Target, the antirestriction protein ArdA from Hyphomicrobiales: MGRCPAVGGDGMSTLPLTCPPATVYYARPYNIQADGFYFATLAEYAATTANHLDRLGRPVVEYDIQFIDGDNWQLFDALAIDQTTLTTWFQTFAALDPEADDYLKALYLAQNGYAMADIPERLDDLAIWHGSAEEYARELIAECYAVPEPLRFYIDYAAFARDMRLNGELNELDTERGTVVVIGY

Starting design, a 63-residue minibinder: RRRYDWIRHFEGEGWPERAFRSPQFRYLLLHDPEFREYLAENYAKSPEDLEFLRRAYRYLRSR

Modelled complex:
Amino acid sequence: MGRCPAVGGDGMSTLPLTCPPATVYYARPYNIQADGFYFATLAEYAATTANHLDRLGRPVVEYDIQFIDGDNWQLFDALAIDQTTLTTWFQTFAALDPEADDYLKALYLAQNGYAMADIPERLDDLAIWHGSAEEYARELIAECYAVPEPLRFYIDYAAFARDMRLNGELNELDTERGTVVVIGY
Amino acid sequence: RRRYDWIRHFEGEGWPERAFRSPQFRYLLLHDPEFREYLAENYAKSPEDLEFLRRAYRYLRSR
């Protein structure tokens, strides 16, 4: 989704905006003689770097890419995005909706060390259940086990969920929007 | 501490309230004790700023 003109880099994040603020990045040169710059898109980054000179007129070619503000910060961090992976970030991952399952699956895979190139093909191997592992266990037992009604008061759902996690049957993923359960196929 | 260096971009007008709107700031404030220590050491220069950060943490914790 493109930048909203009302928010297009002027930093008016306090207004009830008609469209969401764009994600903000900063390219910090390793060269102390050079100024850094903010960008929101790959095109802005490319345009600025094309003829970037330091204070001595020398080309600036190496940058520390910093995530400054945006809803997809966890994935950016988990993928360890740098200058060499920035194109792939914008082409493949930056548009993923942070509330959607594909974003959460990608985040899980990145945190578990899967290569950036392998993640898109693995998303369909996973399922997301929204809630805690204990809540998942309650639902699973309610749907899949024949537990006599009087015994339901004695089920230790937390212990059941913990055993499932230790056995590798589920994992939890913590996000700023809550915990979700990741189930592999 | 380069991993927290991005916070310097929130310095100035609107600090610390503008930073609190950042999803990354809120997450790290709640979940990362090293980030809290970093803020206390580098960004709690006034009693007002320190008190805001303490209230913000308590608010996030109570959710």
């Amino acid at each position: 989704m493109g930048r909203c003109p009302a928010v297009g880099g002027d930093g008016m994040s306090t207004l009830p905006l008609t469209c969401p603020p764009a994600t903000v990045y900063y390219a910090r040169p390793y060269n102390i003689q050079a100024d850094g710059f903010y960008f929101a898109t790959l095109a802005e980054y490319a345009a600025t770097t094309a003829n970037h000179l330091d204070r001595l007129g020398r080309p600036v070619v190496e940058y520390d890419i910093q995530f400054i503000d945006g809803d997809n910060w966890q994935l950016f961090d988990a993928l360890a995005i740098d200058q060499t992976t920035l194109t792939t970030w914008f082409q493949t991952f930056a548009a993923l909706d942070p509330e959607a399952d594909d974003y959460l699956k990608a985040l899980y895979l990145a945190q578990n060390g899967y290569a950036m190139a392998d993640i898109p093909e693995r998303l369909d191997d996973l399922a997301i259940w929204h809630g805690s592992a204990e809540e998942y266990a309650r639902e699973l037992i309610a749907e899949c086990y024949a537990v006599p009604e009087p015994l339901r008061f004695y089920i230790d759902y937390a212990a059941f969920a913990r055993d499932m996690r230790l056995n590798g049957e589920l994992n939890e993923l913590d996000t700023e929007r809550g915990t979700v359960v990741v189930i592999g196929y | 501490r380069r991993r927290y260096d991005w916070i310097r971009h929130f310095e100035g007008e609107g600090w610390p309230e503008r930073a609190f709107r950042s999803p990354q700031f809120r997450y790290l404030l709640l979940h990362d004790p090293e980030f809290r220590e970093y803020l206390a050491e580098n960004y709690a220069k006034s009693p007002e700023d320190l008190e805001f950060l303490r209230r913000a943490y308590r608010y996030l914790r109570s959710r």

The site combined strand residues of the target (Y26, R28, Y38, D64, Q66, I68 and D69) with helical W73 and the loop residues T175 and E176. The binder's first helix lay against the strands. Its D5 formed a salt bridge with target R28 and a hydrogen bond with Q66, H9 sat against Y26, Y38 and I68, and F10 rested on I68 and D69. Binder R2 paired with target D64, while binder R8 lay near the like-charged R28. From the binder's third helix, P23, Q24 and Y27 met W73, with Y27 extending to T175 and E176.

However plausible they seem, all structures and binding effects described here were computed, not measured. Mutations always refer to the binder, and each mutant was made from, and compared with, the best design so far.

## Mutant 1: H9S + R21E + Q24K

H9S + R21E + Q24K was predicted to be very harmful, and the binder could no longer be placed reliably. H9 had fitted against target Y26, Y38 and I68 and hydrogen-bonded to Y38 and Q66, a span that serine is probably too short to cover. Q24 had leaned on W73, whereas R21 had no lasting contact. The mutations' separate effects could not be told apart.

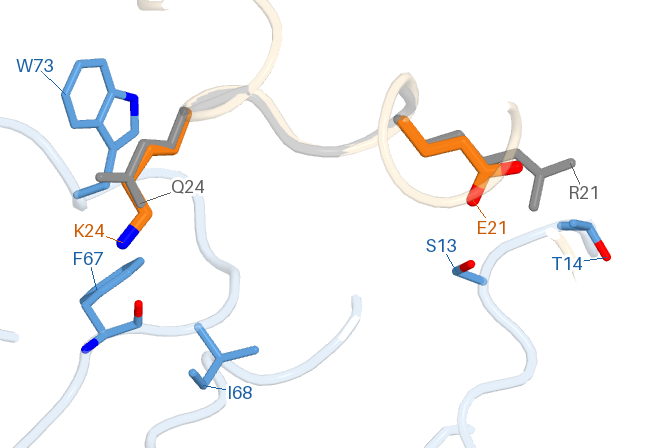
Q24K and R21E laid onto the earlier pose near target F67, I68 and W73, with old side chains gray, new ones orange and target residues blue. These views use one predicted model apiece and draw its polar contacts as dashes; the text follows the consensus of the predictions, so the two can differ.

## Mutant 2: H9E

H9E alone brought a large predicted loss, again with no dependable pose. Histidine offers a flat ring for packing against the target's tyrosines and I68, together with nitrogens for hydrogen bonding. Glutamate lacks the ring and would bring a negative charge into a partly nonpolar site, which may explain the result.

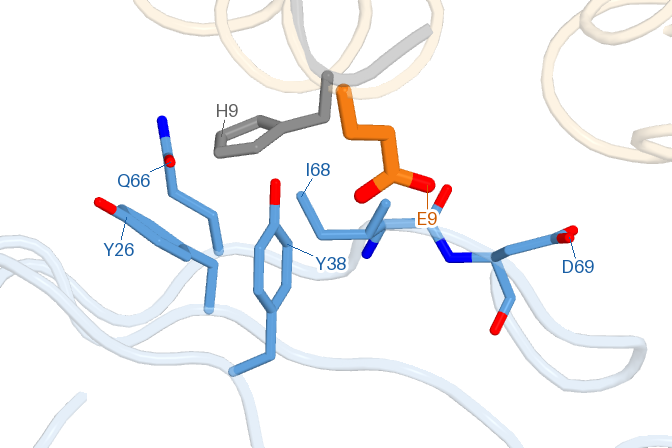
H9E laid onto the earlier pose, with target Y26, Y38, Q66, I68 and D69.

## Mutant 3: D5H

D5H was computed to be unfavorable. Aspartate had engaged target R28 and Q66, but histidine kept no stable contact. The binder shifted, and its R2 lost the salt bridge to D64. A bulkier, mostly neutral ring was evidently a poor partner for the target's arginine.

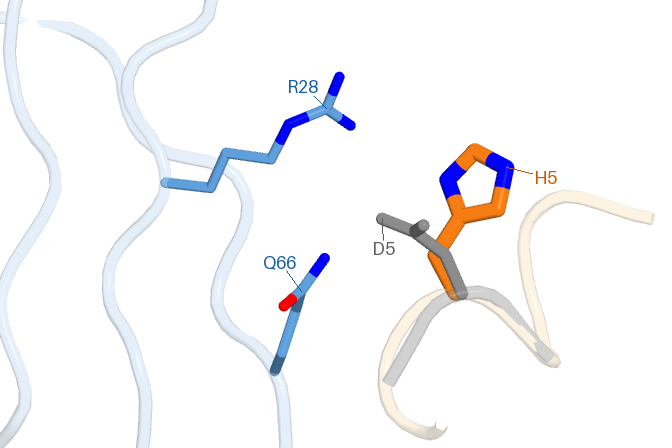
D5H beside target R28 and Q66.

## Mutant 4: P23G

P23G gave a predicted gain and was carried forward. Proline had rested on target W73, whereas glycine only grazed W73 and E176, and the salt bridge between binder R2 and target D64 disappeared. These contacts did not explain the gain, although a smaller, more flexible residue may have eased the fit of the third helix.

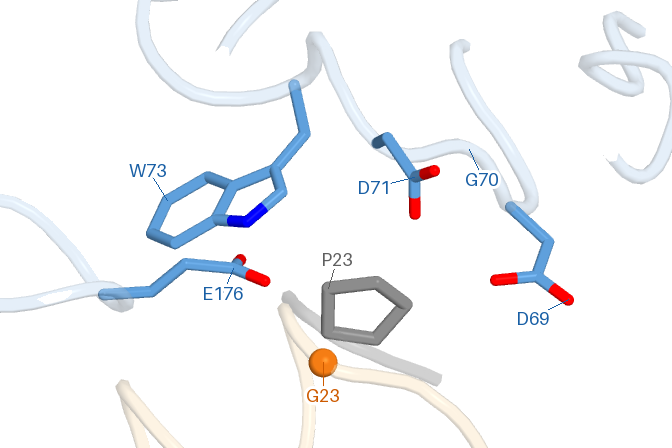
P23G with target D69, G70, D71, W73 and E176.

## Mutant 5: D5N + H9L + Q24K

D5N + H9L + Q24K was computed to be strongly unfavorable, leaving the binding mode uncertain. Asparagine removed the charge that had paired with target R28, leucine could not reproduce the hydrogen bonds of H9 to Y38 and Q66, and lysine replaced the glutamine lying on W73. Any of these might have contributed.

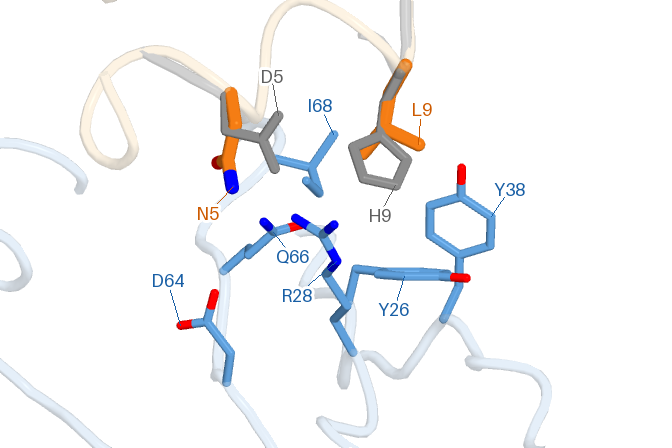
H9L and D5N laid onto the earlier pose, with target Y26, R28, Y38, D64, Q66 and I68.

## Mutant 6: D5N

On its own, D5N was predicted to be very harmful, and no reliable pose emerged. Asparagine is nearly the same size as aspartate and can still hydrogen-bond, but it cannot form a salt bridge with target R28. The comparison suggested that the negative charge itself mattered at position 5.

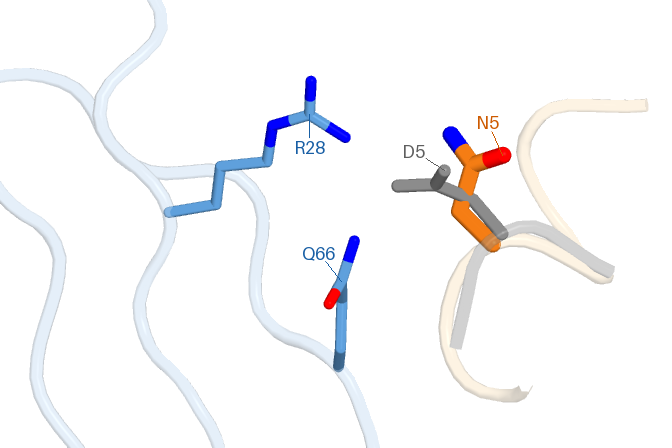
D5N beside target R28 and Q66.

## Mutant 7: G23A

G23A resulted in a predicted loss. Alanine brushed target D69 and D71 as well as W73 and E176, and the binder moved. Its F20 gained contact with target L15, and F52 and A56 with M12, but F10 came away from I68. The new contacts apparently did not make up for that loosening on the strands.

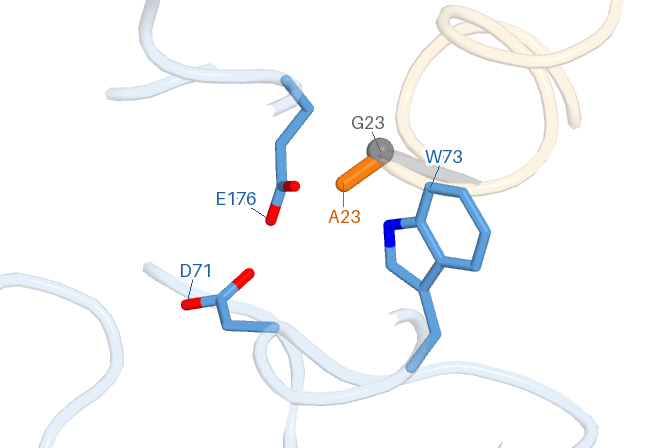
G23A near target D71, W73 and E176, with the old binder laid onto the new pose.

## Mutant 8: D5Q

D5Q was computed to be unfavorable. Glutamine still reached target R28, but a neutral hydrogen bond replaced the salt bridge, and the bond to Q66 was lost. Its extra length may have let it retain more than asparagine did, yet neither amide matched aspartate.

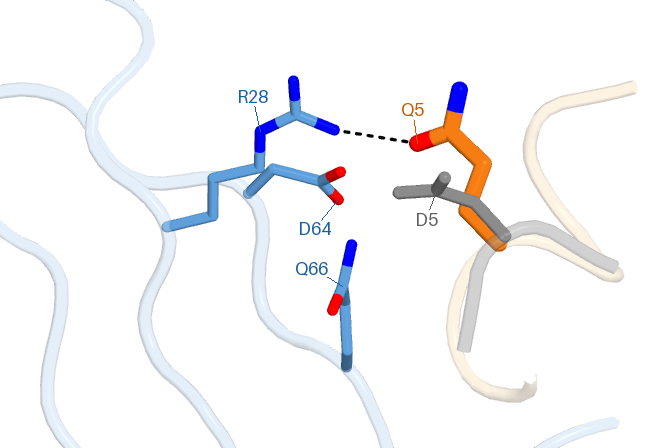
D5Q with target R28, D64 and Q66.

## Mutant 9: F10Y + Q24E

F10Y + Q24E was predicted to be harmful. Tyrosine exchanged the packing of F10 against target I68 and D69 for a hydrogen bond to the I68 backbone. Glutamate stayed on W73, as glutamine had, but added negative charge to an already acidic region. Either the lost packing or the added charge could have been responsible.

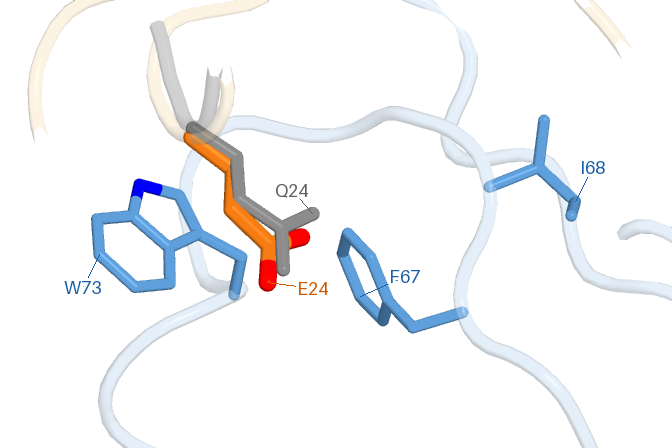
Q24E with target F67, I68 and W73.

## Mutant 10: R8N + S22D + G23E

A large predicted loss followed R8N + S22D + G23E, for which the pose was unresolved. R8N removed a positive charge near target R28. However, S22 had been close to D69 and G23 close to W73 and E176, so the new carboxylates would have faced acidic target residues. Repulsion was a likely cause, though no mutation was isolated.

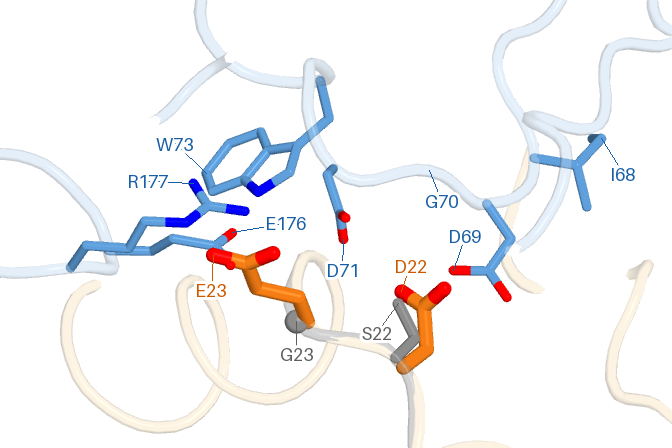
G23E and S22D laid onto the earlier pose, with target D69, D71, W73, E176 and their neighbors.

## Mutant 11: S22G

S22G was computed to be unfavorable. Serine, in the loop before the binder's third helix, had made only a glancing contact with target D69, and glycine maintained none. Losing a hydroxyl near that carboxylate may have mattered, as may the added flexibility of consecutive glycines at positions 22 and 23.

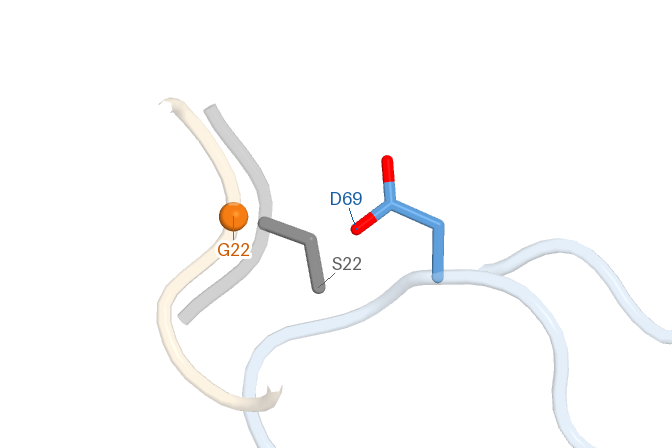
S22G beside target D69.

## Mutant 12: R8F + Q24F

R8F + Q24F was predicted to be very harmful and yielded no trustworthy pose. Phenylalanine at position 8 removed the like charge near target R28, and at position 24 it could in principle have stacked on W73. One or both rigid rings may have fitted poorly, but no contacts were available to show this.

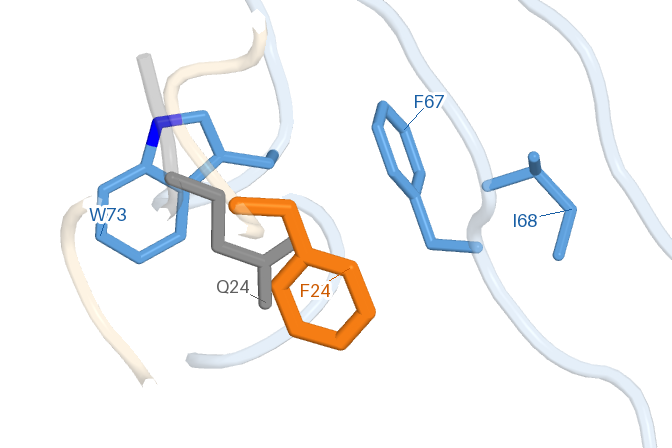
Q24F with target F67, I68 and W73.

## Mutant 13: Y27R

Y27R caused a large predicted loss, and the binder's position became uncertain. Tyrosine had lain across target W73, T175 and E176. Arginine might have complemented the nearby acids, but its slender, flexible chain probably could not replace the broad aromatic surface.

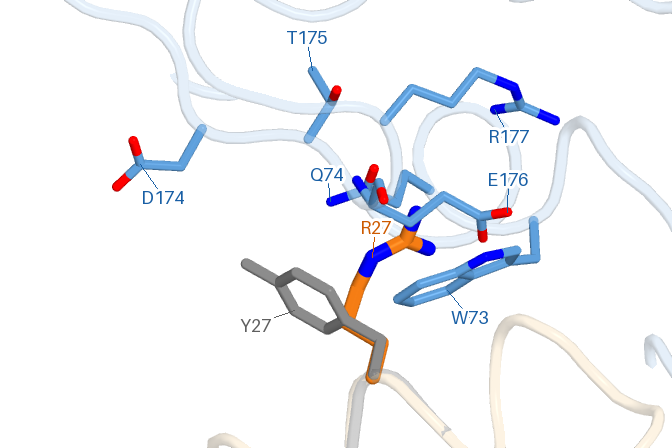
Y27R laid onto the earlier pose, with target W73, Q74 and the stretch from D174 to R177.

## Mutant 14: H9I + F10L

H9I + F10L was computed to be strongly unfavorable, with no convincing pose. The pair replaced the rings that had flanked target I68 with branched aliphatic chains, and removed the groups that bonded to Y38 and Q66. Hydrophobicity alone seemed insufficient here, although the effect of F10L could not be separated from that of H9I.

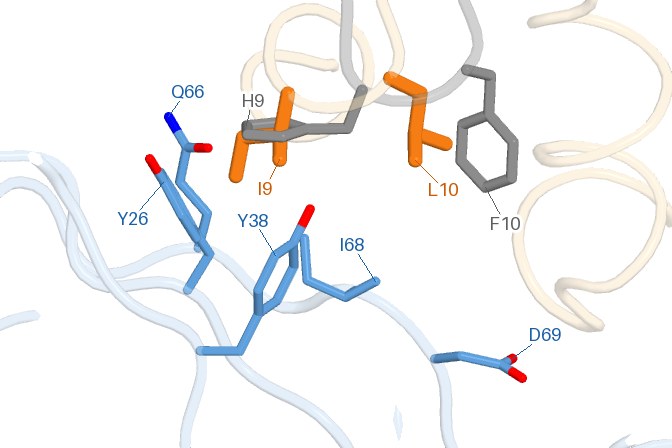
H9I and F10L with target Y26, Y38, Q66, I68 and D69.

## Mutant 15: R8V + Q24R

R8V + Q24R was predicted to be helpful, and both mutations were kept. Valine made no persistent contact but removed the positive charge beside target R28. Arginine preserved the contact of Q24 with W73, and also lay against F67 and hydrogen-bonded to its backbone. The pose shifted, and binder S22 formed a hydrogen bond with target D69. Reduced repulsion and the longer reach of arginine were both plausible contributors, but neither was tested alone.

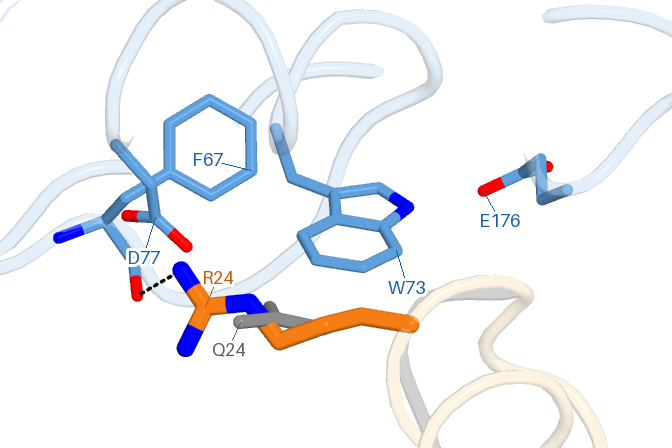
Q24R with target F67, W73, D77 and E176, the old binder laid onto the new pose.

## Mutant 16: R18Y + L28Y

R18Y + L28Y produced a large predicted loss. Position 18, in the binder's second helix, had no regular contact with the target before or after. At binder position 28, tyrosine kept leucine's contact with target W73 and added a hydrogen bond to D77. The contacts did not account for the loss, and an extra hydrogen bond proved no guarantee of a gain.

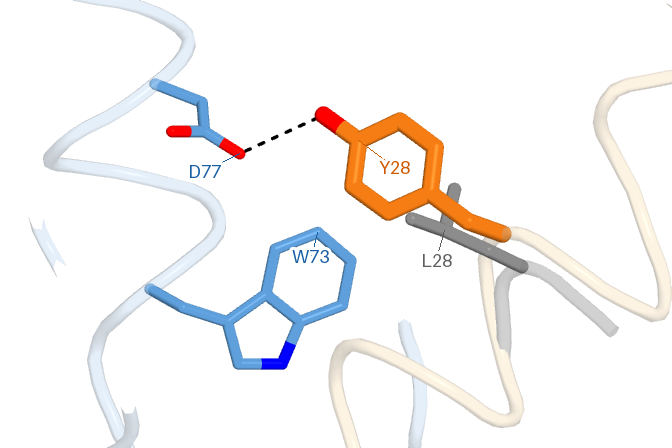
L28Y with target W73 and D77.

## Mutant 17: I7L + R18K + G23P

I7L + R18K + G23P was computed to be favorable and was retained. Positions 7 and 18 made no sustained target contact with either their old or new side chains. The restored proline settled against target P21 and D71, rather than on W73 as in the starting design. The binder shifted, bringing its F20, F52 and R55 onto target M12. Proline may have suited the pose that followed R8V + Q24R better than the original one, though the conservative mutations could also have contributed.

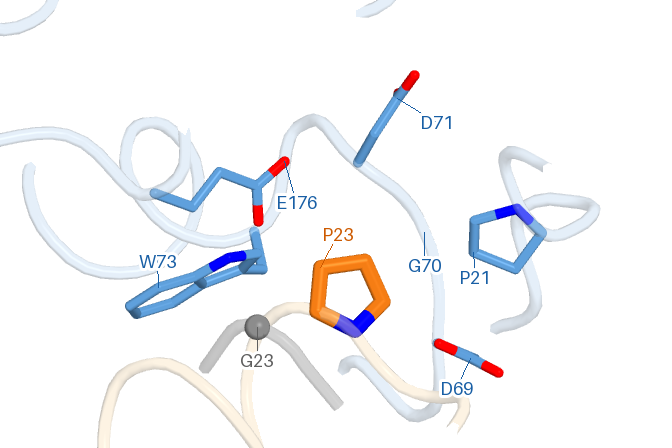
G23P with target P21, D69, G70, D71, W73 and E176.

## What the predictions favored

Mutant 17 was the best design overall, with this sequence: RRRYDWLVHFEGEGWPEKAFRSPRFRYLLLHDPEFREYLAENYAKSPEDLEFLRRAYRYLRSR

It differed from the start by I7L + R8V + R18K + Q24R, position 23 having returned to proline. The predicted gain over the start was large, and the interface was modelled with confidence.

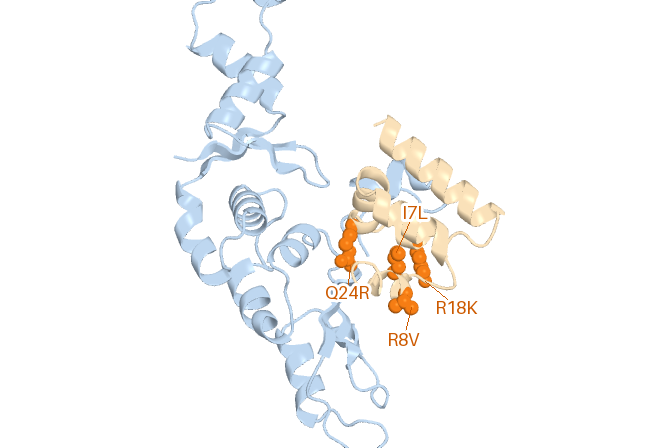
The whole final complex, with the target pale blue, the binder pale orange and the side chains that differ from the start as orange spheres.

On the target's strands, the predictions favored aspartate at binder position 5, paired with R28 and Q66 despite the nearby D64. They favored histidine at position 9, combining ring packing with hydrogen bonds to Y38 and Q66. Phenylalanine at position 10 covered I68 and D69, although it was never varied alone. Around W73, the preferred binder had tyrosine at position 27 and arginine at position 24, which in the final model also formed a salt bridge with D77. Serine at position 22 supplied a hydrogen bond to D69, while the better choice between glycine and proline at position 23 appeared to depend on the rest of the design.

The final interface also extended to the target's N-terminal region. Binder F20, F52, R55, A56 and Y59 gathered around M12, Y59 bonded to its backbone, and binder R26 lay on target P16. None of these binder positions was mutated, so their individual importance remained unknown.

The predictions argued most clearly against neutralizing D5, replacing the rings of H9 or Y27, or removing the side chain of S22. More tentatively, since the evidence came from combined mutations, they favored a small neutral residue at position 8, near target R28, and disfavored acidic side chains at positions 22 to 24, facing the target's own carboxylates.